A phenylalanine on a loop beside a run of strands is the landmark of this site on a DUF7683 domain-containing protein from Tellurirhabdus. The binder is a nanobody, numbered sequentially along its chain rather than by an antibody scheme. Every structure and binding effect here is inferred by computation, not observed in an experiment.

Target: MALDTEDPGPIQRVVSVFEKESSQFVKLIPLQHFSLEKYKATFDVPANDPSMHEFYEISPEHMPLFRDENIGFAFDEHIYYVECARIEKESSA

Starting nanobody: QVQLQESGGGLVQPGGSLRLSCAASGSSIIGNQMGWYRQAPGKQREPVAISTPDGSTEYAEPVKGRFTISRDNAQNKVYLQMNSLKPEDTAVYYCWLFDRSRFTLSWGQGTQVTVSS

Substitutions are always in the binder. Each design is made from the current lead, initially the starting nanobody, and compared with it.

Problem: Ser28 in CDR1 has no steady target contact, and Arg100 in CDR3 rests on the target's Phe25. Does changing Ser28 to Ile and Arg100 to Glu favour or disfavour binding?

Solution: It favours predicted binding, and this design becomes the current lead. Ile28 makes no steady contact either, and Glu100 still rests on Phe25. The charge reversal may help, but the contacts do not explain the gain or show which substitution supplies it.

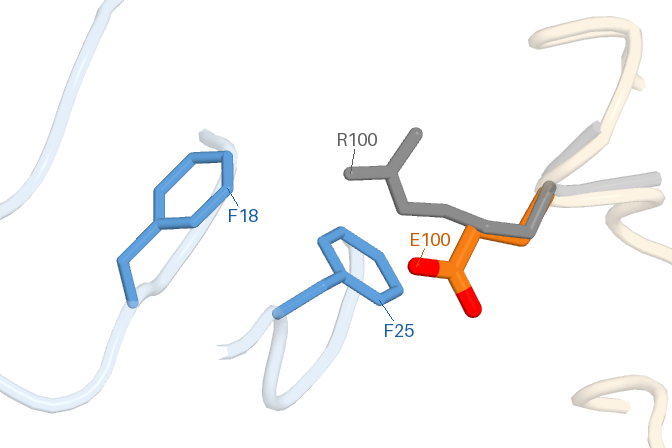
Arg100 to Glu near the target's Phe18 and Phe25, with the old side chain gray, the new one orange and target residues blue. In every panel, a dashed line is a polar contact in that particular model; the text follows the consensus of the predictions, so the two can differ.

Problem: In CDR3, Phe98 packs against the target's Phe25 and Leu28. Phe103 packs against the target's Leu28, Glu83, Cys84 and Ala85, and its backbone hydrogen-bonds to that of Arg86. Is binding better with Phe98 to Leu and Phe103 to Leu?

Solution: No, it is predicted to be much worse, and no reliable pose emerges. Leucine is hydrophobic but smaller, and probably cannot cover this surface as the flat rings do.

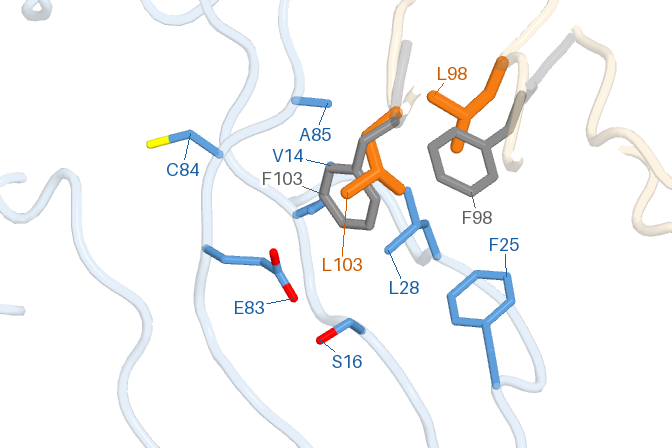
Phe103 to Leu and Phe98 to Leu beside the target's Phe25, Leu28, Glu83 and Ala85.

Problem: Thr104 in CDR3 lies against the target's Arg86 and Glu88. Leu105 pairs its backbone with theirs and packs on the target's Gln12, Leu28 and Pro30. Is Thr104 to Asp with Leu105 to Asp a gain, a loss or neutral?

Solution: A large predicted loss, with no dependable placement of the binder. Charge at 105 would face a largely nonpolar patch, and the target's Glu88 may repel the new acids.

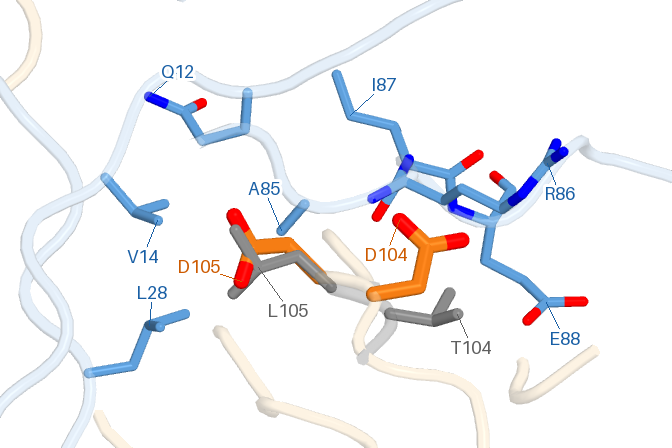
Leu105 to Asp and Thr104 to Asp, overlaid on the earlier pose near the target's Leu28, Arg86 and Glu88.

Problem: Asp99 in CDR3 has no lasting target contact, while Glu100 touches the target's Phe25. Do Asp99 to Ser and Glu100 to Arg compromise binding?

Solution: Yes, severely, according to the prediction. Arg100 still touches Phe25, and the binder's Thr104 even gains a hydrogen bond to the target's Glu88, so the contacts offer no explanation. The loop may prefer the negative charge it has lost.

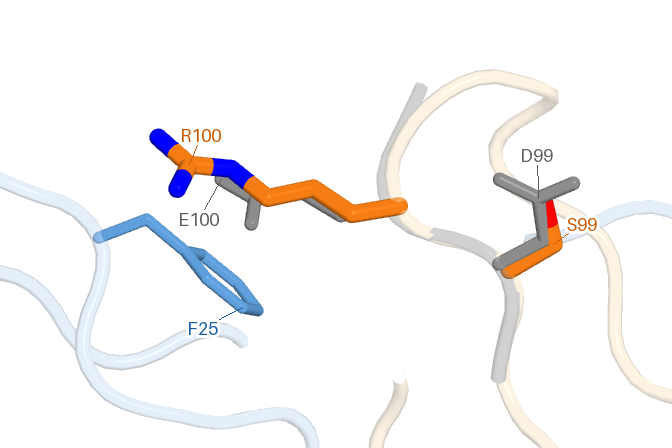
Glu100 to Arg and Asp99 to Ser with the target's Phe25.

Problem: Thr52 in CDR2 grazes the target's Lys27, and Phe98 sits against the target's Phe25 and Leu28. Do Thr52 to Ile and Phe98 to His undermine what the current lead does well?

Solution: Yes, modelled binding falls sharply. Ile52 now packs on Lys27 and His98 keeps the old partners, but the binder's Leu105 loses the target's Pro30. A smaller, polar ring may suit this oily patch poorly, though Ile52 could share the blame.

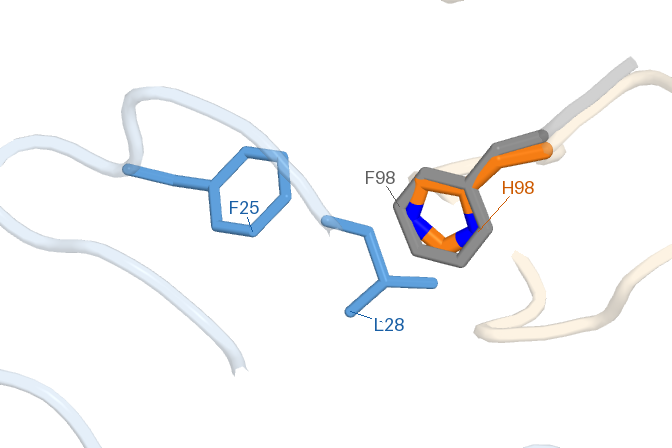
Phe98 to His against the target's Phe25 and Leu28.

Problem: Glu100 contacts the target's Phe25, while Phe103 spans the target's Leu28 and Glu83 to Ala85. Is binding enhanced by Glu100 to Tyr and Phe103 to Met?

Solution: No, it is predicted to be greatly diminished. Tyr100 stays on Phe25. Met103 retains the backbone bond to the target's Arg86 but packs only on Glu83. The binder's Leu105 loses the target's Pro30, while its Val2 gains a backbone hydrogen bond to the target's Glu88. A flexible chain seems a poor replacement for the broad ring, and losing the acid may add to the cost.

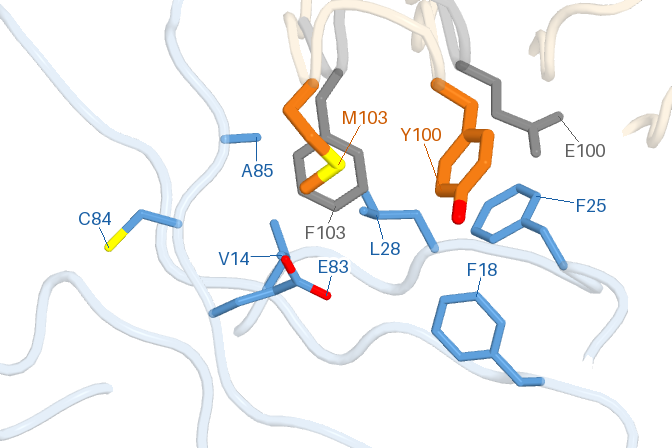
Phe103 to Met and Glu100 to Tyr among the target's Phe25, Leu28, Glu83 and Ala85.

Problem: Phe98 and Phe103 both lean on the target's Leu28, with Phe98 also reaching its Phe25 and Phe103 the strand around its Cys84. Does Phe98 to Leu with Phe103 to Asn favour or disfavour binding?

Solution: It strongly disfavours computed binding, leaving the pose uncertain. Both rings are gone, and a small amide probably offers little to the hydrophobic surface they covered.

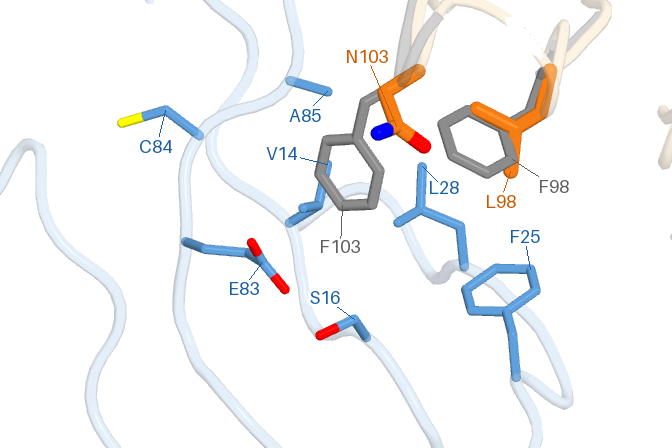
Phe103 to Asn and Phe98 to Leu, laid onto the earlier pose beside the target's Phe25, Leu28 and Cys84.

Problem: Phe98 covers the target's Phe25 and Leu28, whereas Ser106 in CDR3 only brushes the target's Glu88. Does the nanobody bind better with Phe98 to Val and Ser106 to Arg?

Solution: No, the prediction is far worse, without a trustworthy pose. Arginine could in principle pair with Glu88, but nothing shows that here. Valine is probably too short to fill the ring's place.

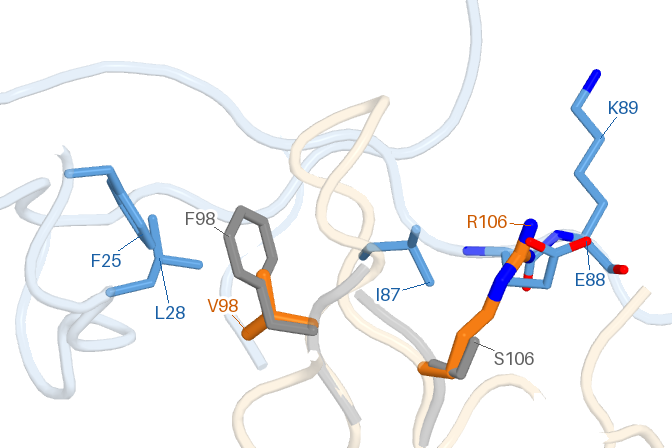
Phe98 to Val and Ser106 to Arg, superimposed on the earlier pose with the target's Phe25, Leu28 and Glu88.

Problem: The binder's Gln33, in CDR1, packs on the target's Lys27 and hydrogen-bonds to the backbone of the target's Leu28. Ser106 is at the fringe of the target's Glu88. Is Gln33 to Tyr with Ser106 to His a gain, a loss or neutral?

Solution: A heavy loss in the model, which finds no convincing complex. Tyrosine may be too bulky and rigid to reproduce the glutamine's hydrogen bond, although its effect cannot be separated from that of His106.

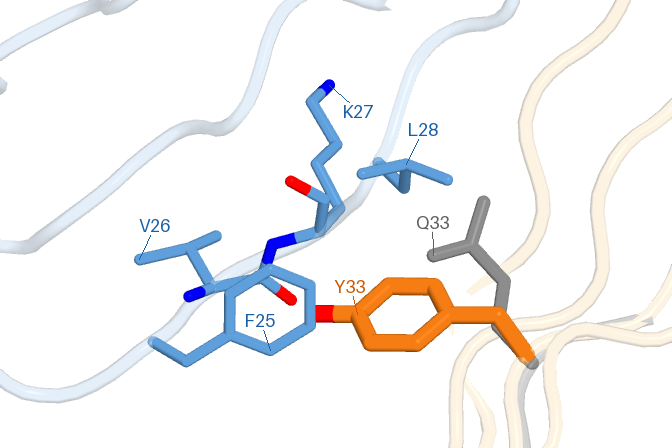
Gln33 to Tyr, placed on the earlier pose by the target's Lys27 and Leu28.

Problem: Phe103 and Leu105 share the target's Leu28, and both bond to the backbone of its Arg86. Do Phe103 to Lys and Leu105 to His compromise binding?

Solution: Yes, predicted binding is badly compromised and the pose is unresolved. Burying charged or polar groups here would likely cost them their contact with water, and lysine may also be repelled by Arg86.

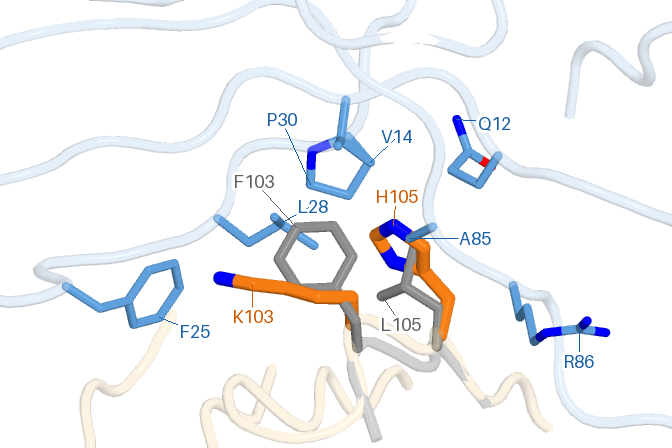
Leu105 to His and Phe103 to Lys, overlaid on the earlier pose near the target's Leu28, Pro30 and Arg86.

Problem: Thr52 just reaches the target's Lys27, and Glu100 lies on the target's Phe25. Do Thr52 to Leu and Glu100 to Arg undermine the current lead's hold?

Solution: Yes, the computed setback is large, and the binder has no well-defined position. Arg100 also appeared in an earlier losing design, which casts suspicion on it without clearing Leu52.

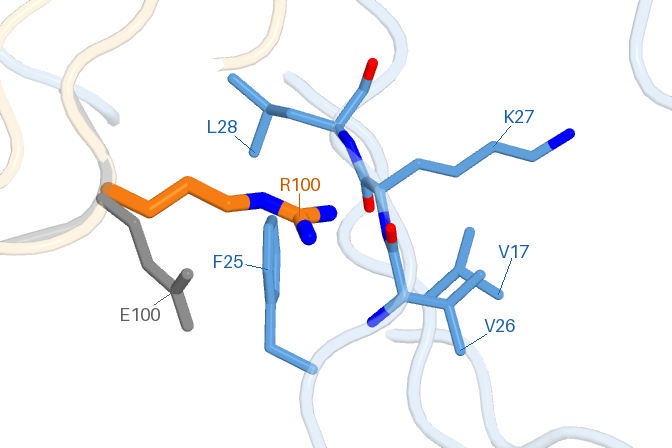
Glu100 to Arg, set on the earlier pose with the target's Phe25, Val26 and Lys27.

Problem: Glu100 meets the target's Phe25, and Leu105 nestles among the target's Gln12, Leu28 and Pro30. Is binding enhanced by Glu100 to Met and Leu105 to Lys?

Solution: No, it is expected to be much diminished, and no pose is credible. The design removes the acid at 100 and puts a charge into the nonpolar seat at 105, either of which could be costly.

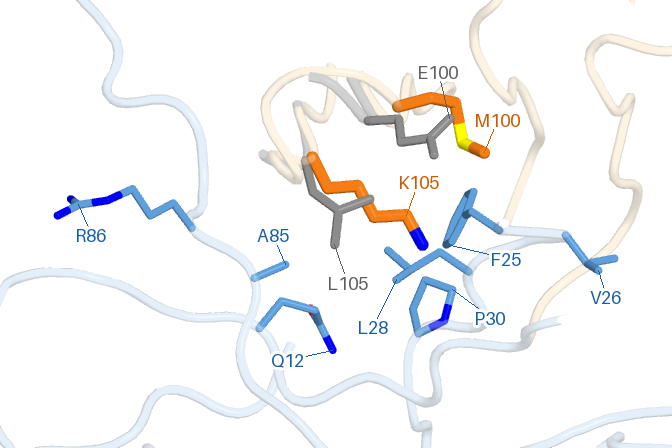
Leu105 to Lys and Glu100 to Met, laid onto the earlier pose beside the target's Phe25, Leu28 and Pro30.

Problem: Phe98 presses on the target's Phe25 and Leu28, and Ser106 skims its Glu88. Does Phe98 to Leu with Ser106 to Asn favour or disfavour binding?

Solution: It heavily disfavours predicted binding, with no secure pose. This time Phe103 is intact and the accompanying substitution is modest, which strengthens the inference that position 98 needs its phenyl ring.

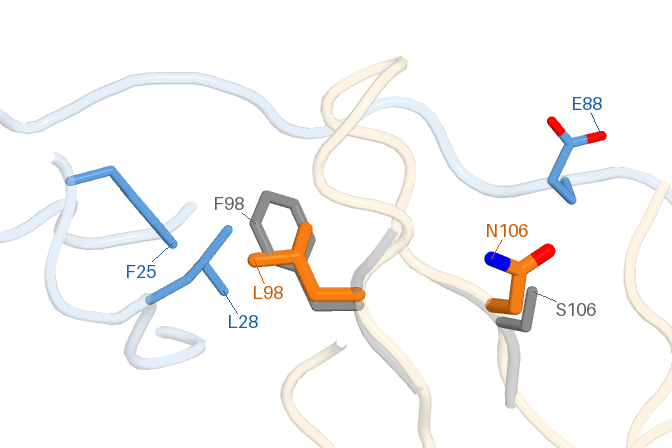
Phe98 to Leu and Ser106 to Asn with the target's Phe25, Leu28 and Glu88.

Problem: Gly31 in CDR1 makes no regular contact with the target, while Glu100 adjoins the target's Phe25. Is binding better with Gly31 to Asn and Glu100 to Pro?

Solution: No, it is modelled as far worse, and the complex is uncertain. Replacing glycine and introducing proline both restrict the backbone, so either loop may be distorted. The acid at 100 is lost as well.

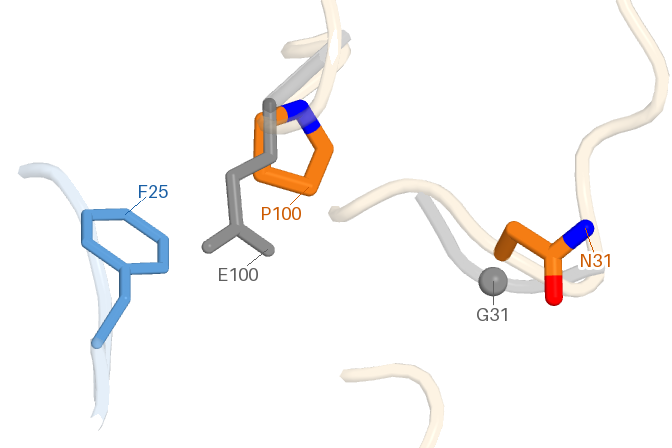
Glu100 to Pro and Gly31 to Asn, superimposed on the earlier pose with the target's Phe25.

Problem: The binder's Asn32, in CDR1, has no steady target contact, and Thr52 lightly touches the target's Lys27. Is Asn32 to Lys with Thr52 to Leu a gain, a loss or neutral?

Solution: A predicted gain, and both substitutions pass into the current lead. Lys32 has no steady contact, and Leu52 only grazes the target's Val26 and Lys27, so the contacts explain little. Leu52 is evidently acceptable here, which points further toward Arg100 as the problem when those two were combined.

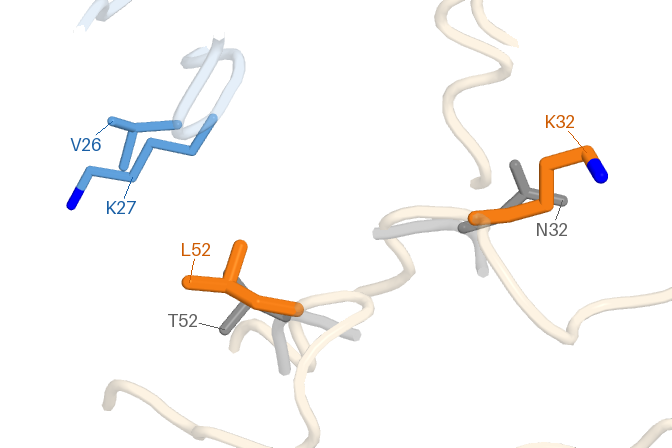
Thr52 to Leu and Asn32 to Lys with the target's Val26 and Lys27.

Problem: Glu100 rests on the target's Phe25, and Phe103 covers the target's Leu28, Glu83, Cys84 and Ala85. Do Glu100 to Asp and Phe103 to Trp compromise binding?

Solution: No, they strengthen it in the prediction, and this design becomes the current lead. Asp100 keeps the charge and the Phe25 contact. Trp103 packs on the target's Ser16, Phe25, Leu28, Glu83 and Ala85, hydrogen-bonds to Glu83 and the Cys84 backbone, and preserves the backbone pairing with Arg86. A wider ring with a hydrogen-bond donor plausibly fits this partly polar surface, though Asp100 may contribute too.

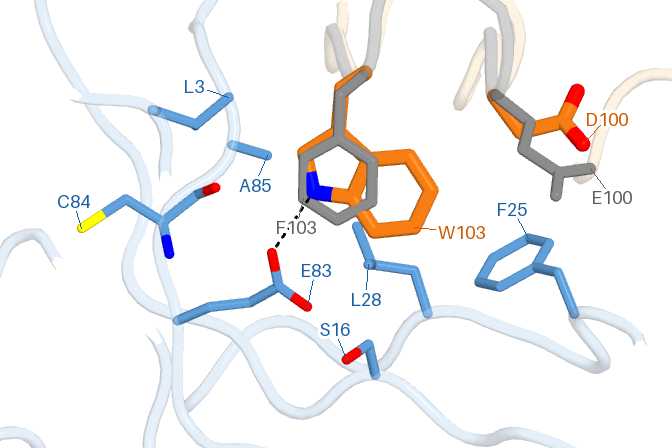
Phe103 to Trp and Glu100 to Asp among the target's Ser16, Phe25, Leu28, Glu83 and Cys84.

Problem: Arg102 in CDR3 forms a salt bridge with the target's Glu88, and Trp103 stretches from the target's Phe25 to its Ala85. Do Arg102 to Tyr and Trp103 to Asn undermine what the current lead does well?

Solution: Yes, predicted binding drops steeply. Tyr102 has no steady contact. Asn103 still bonds to the backbones of the target's Cys84 and Arg86 but packs only on Ala85. The binder's Gln1, Thr104 and Leu105 also lose the target's Lys89, Glu88 and Gln12, respectively. The remaining hydrogen bonds apparently cannot make up for the lost ring and salt bridge.

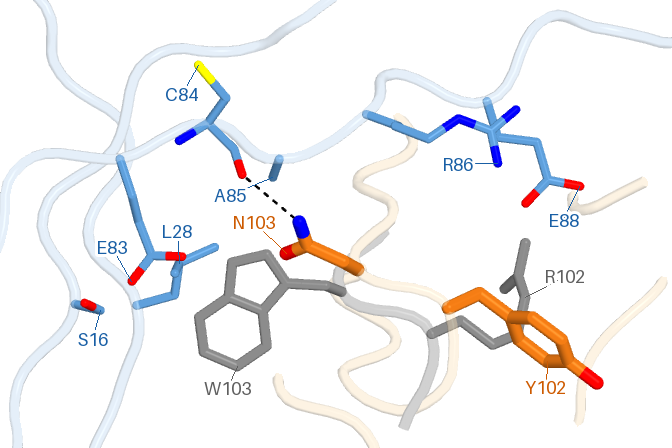
Trp103 to Asn and Arg102 to Tyr near the target's Leu28, Cys84, Arg86 and Glu88.

Problem: Asp100 touches the target's Phe25, as does Trp103, which also hydrogen-bonds to the target's Glu83 and Cys84. Is binding enhanced by Asp100 to Arg and Trp103 to Phe?

Solution: No, computed binding is greatly diminished. Arg100 stays on Phe25, while Phe103 gives up those hydrogen bonds and the target's Ser16 and Phe25. Elsewhere, the binder's Gln44 and Trp107 gain contacts with the target's His33 and Met1, and its Pro47 loses the target's Gln32. Since Phe103 served in earlier leads, Arg100 probably accounts for part of the fall.

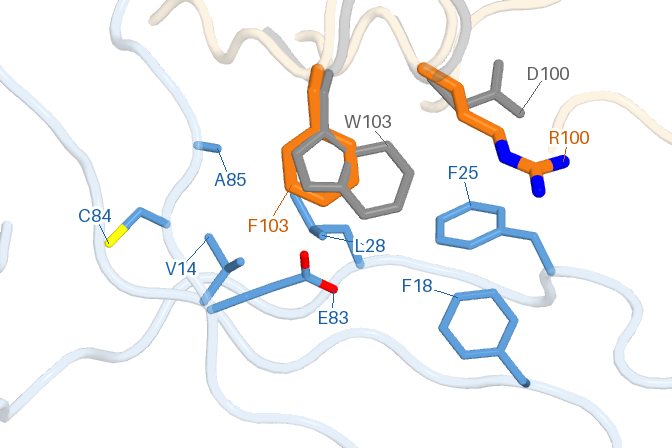
Trp103 to Phe and Asp100 to Arg beside the target's Phe25, Leu28, Glu83 and Cys84.

Problem: Glu58 in CDR2 makes a salt bridge with the target's Lys27, and Thr104 lies against the target's Arg86 and Glu88. Does Glu58 to Leu with Thr104 to Glu favour or disfavour binding?

Solution: It markedly disfavours predicted binding, and no firm pose is found. Leucine cannot keep the salt bridge, and Glu104 may be repelled by Glu88 despite the nearby Arg86.

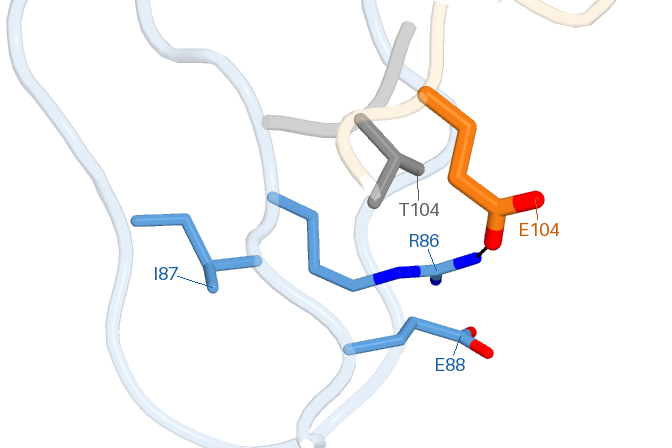
Thr104 to Glu, placed on the earlier pose by the target's Arg86, Ile87 and Glu88.

The best design overall carries Ser28 to Ile, Asn32 to Lys, Thr52 to Leu, Arg100 to Asp and Phe103 to Trp. It is predicted to bind far better than the starting nanobody, with a confidently modelled interface.

Final nanobody: QVQLQESGGGLVQPGGSLRLSCAASGSIIIGKQMGWYRQAPGKQREPVAISLPDGSTEYAEPVKGRFTISRDNAQNKVYLQMNSLKPEDTAVYYCWLFDDSRWTLSWGQGTQVTVSS

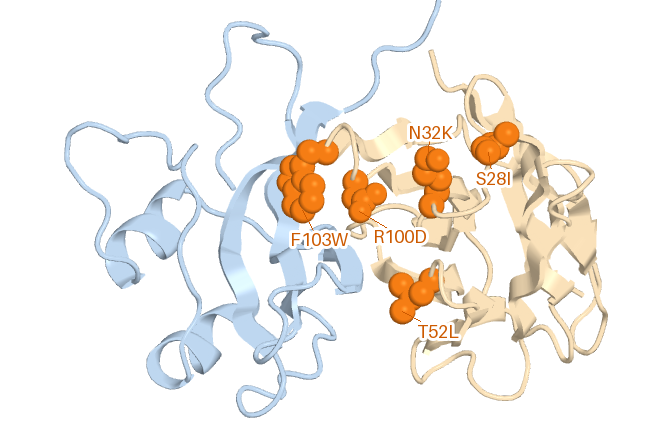
The whole final complex, with the target pale blue, the binder pale orange and side chains that differ from the start as orange spheres.

The predictions favour a CDR3 that pairs its backbone with the target's Arg86 and Glu88 while covering the target's Phe25, Leu28 and Pro30 with hydrophobic side chains. In the binder, that means Phe at 98, a large aromatic at 103, preferably Trp, and Leu at 105. They also favour Asp or Glu at 100, although the contacts do not say why.

Around this core, the favoured design keeps Glu58 for the target's Lys27, Arg102 for the target's Glu88, Gln33 for the backbone of the target's Leu28, and a neutral Thr104. The framework's Tyr37 and Trp107 pack on the target's Pro30, and Leu52 settles against the target's Lys27.

Because the substitutions come in pairs, preferences at single positions remain inferences. With that caution, the predictions argue against smaller or nonaromatic residues at 98 and 103, polar or charged ones at 105, an acid at 104, and giving up the acid at 100, especially for arginine.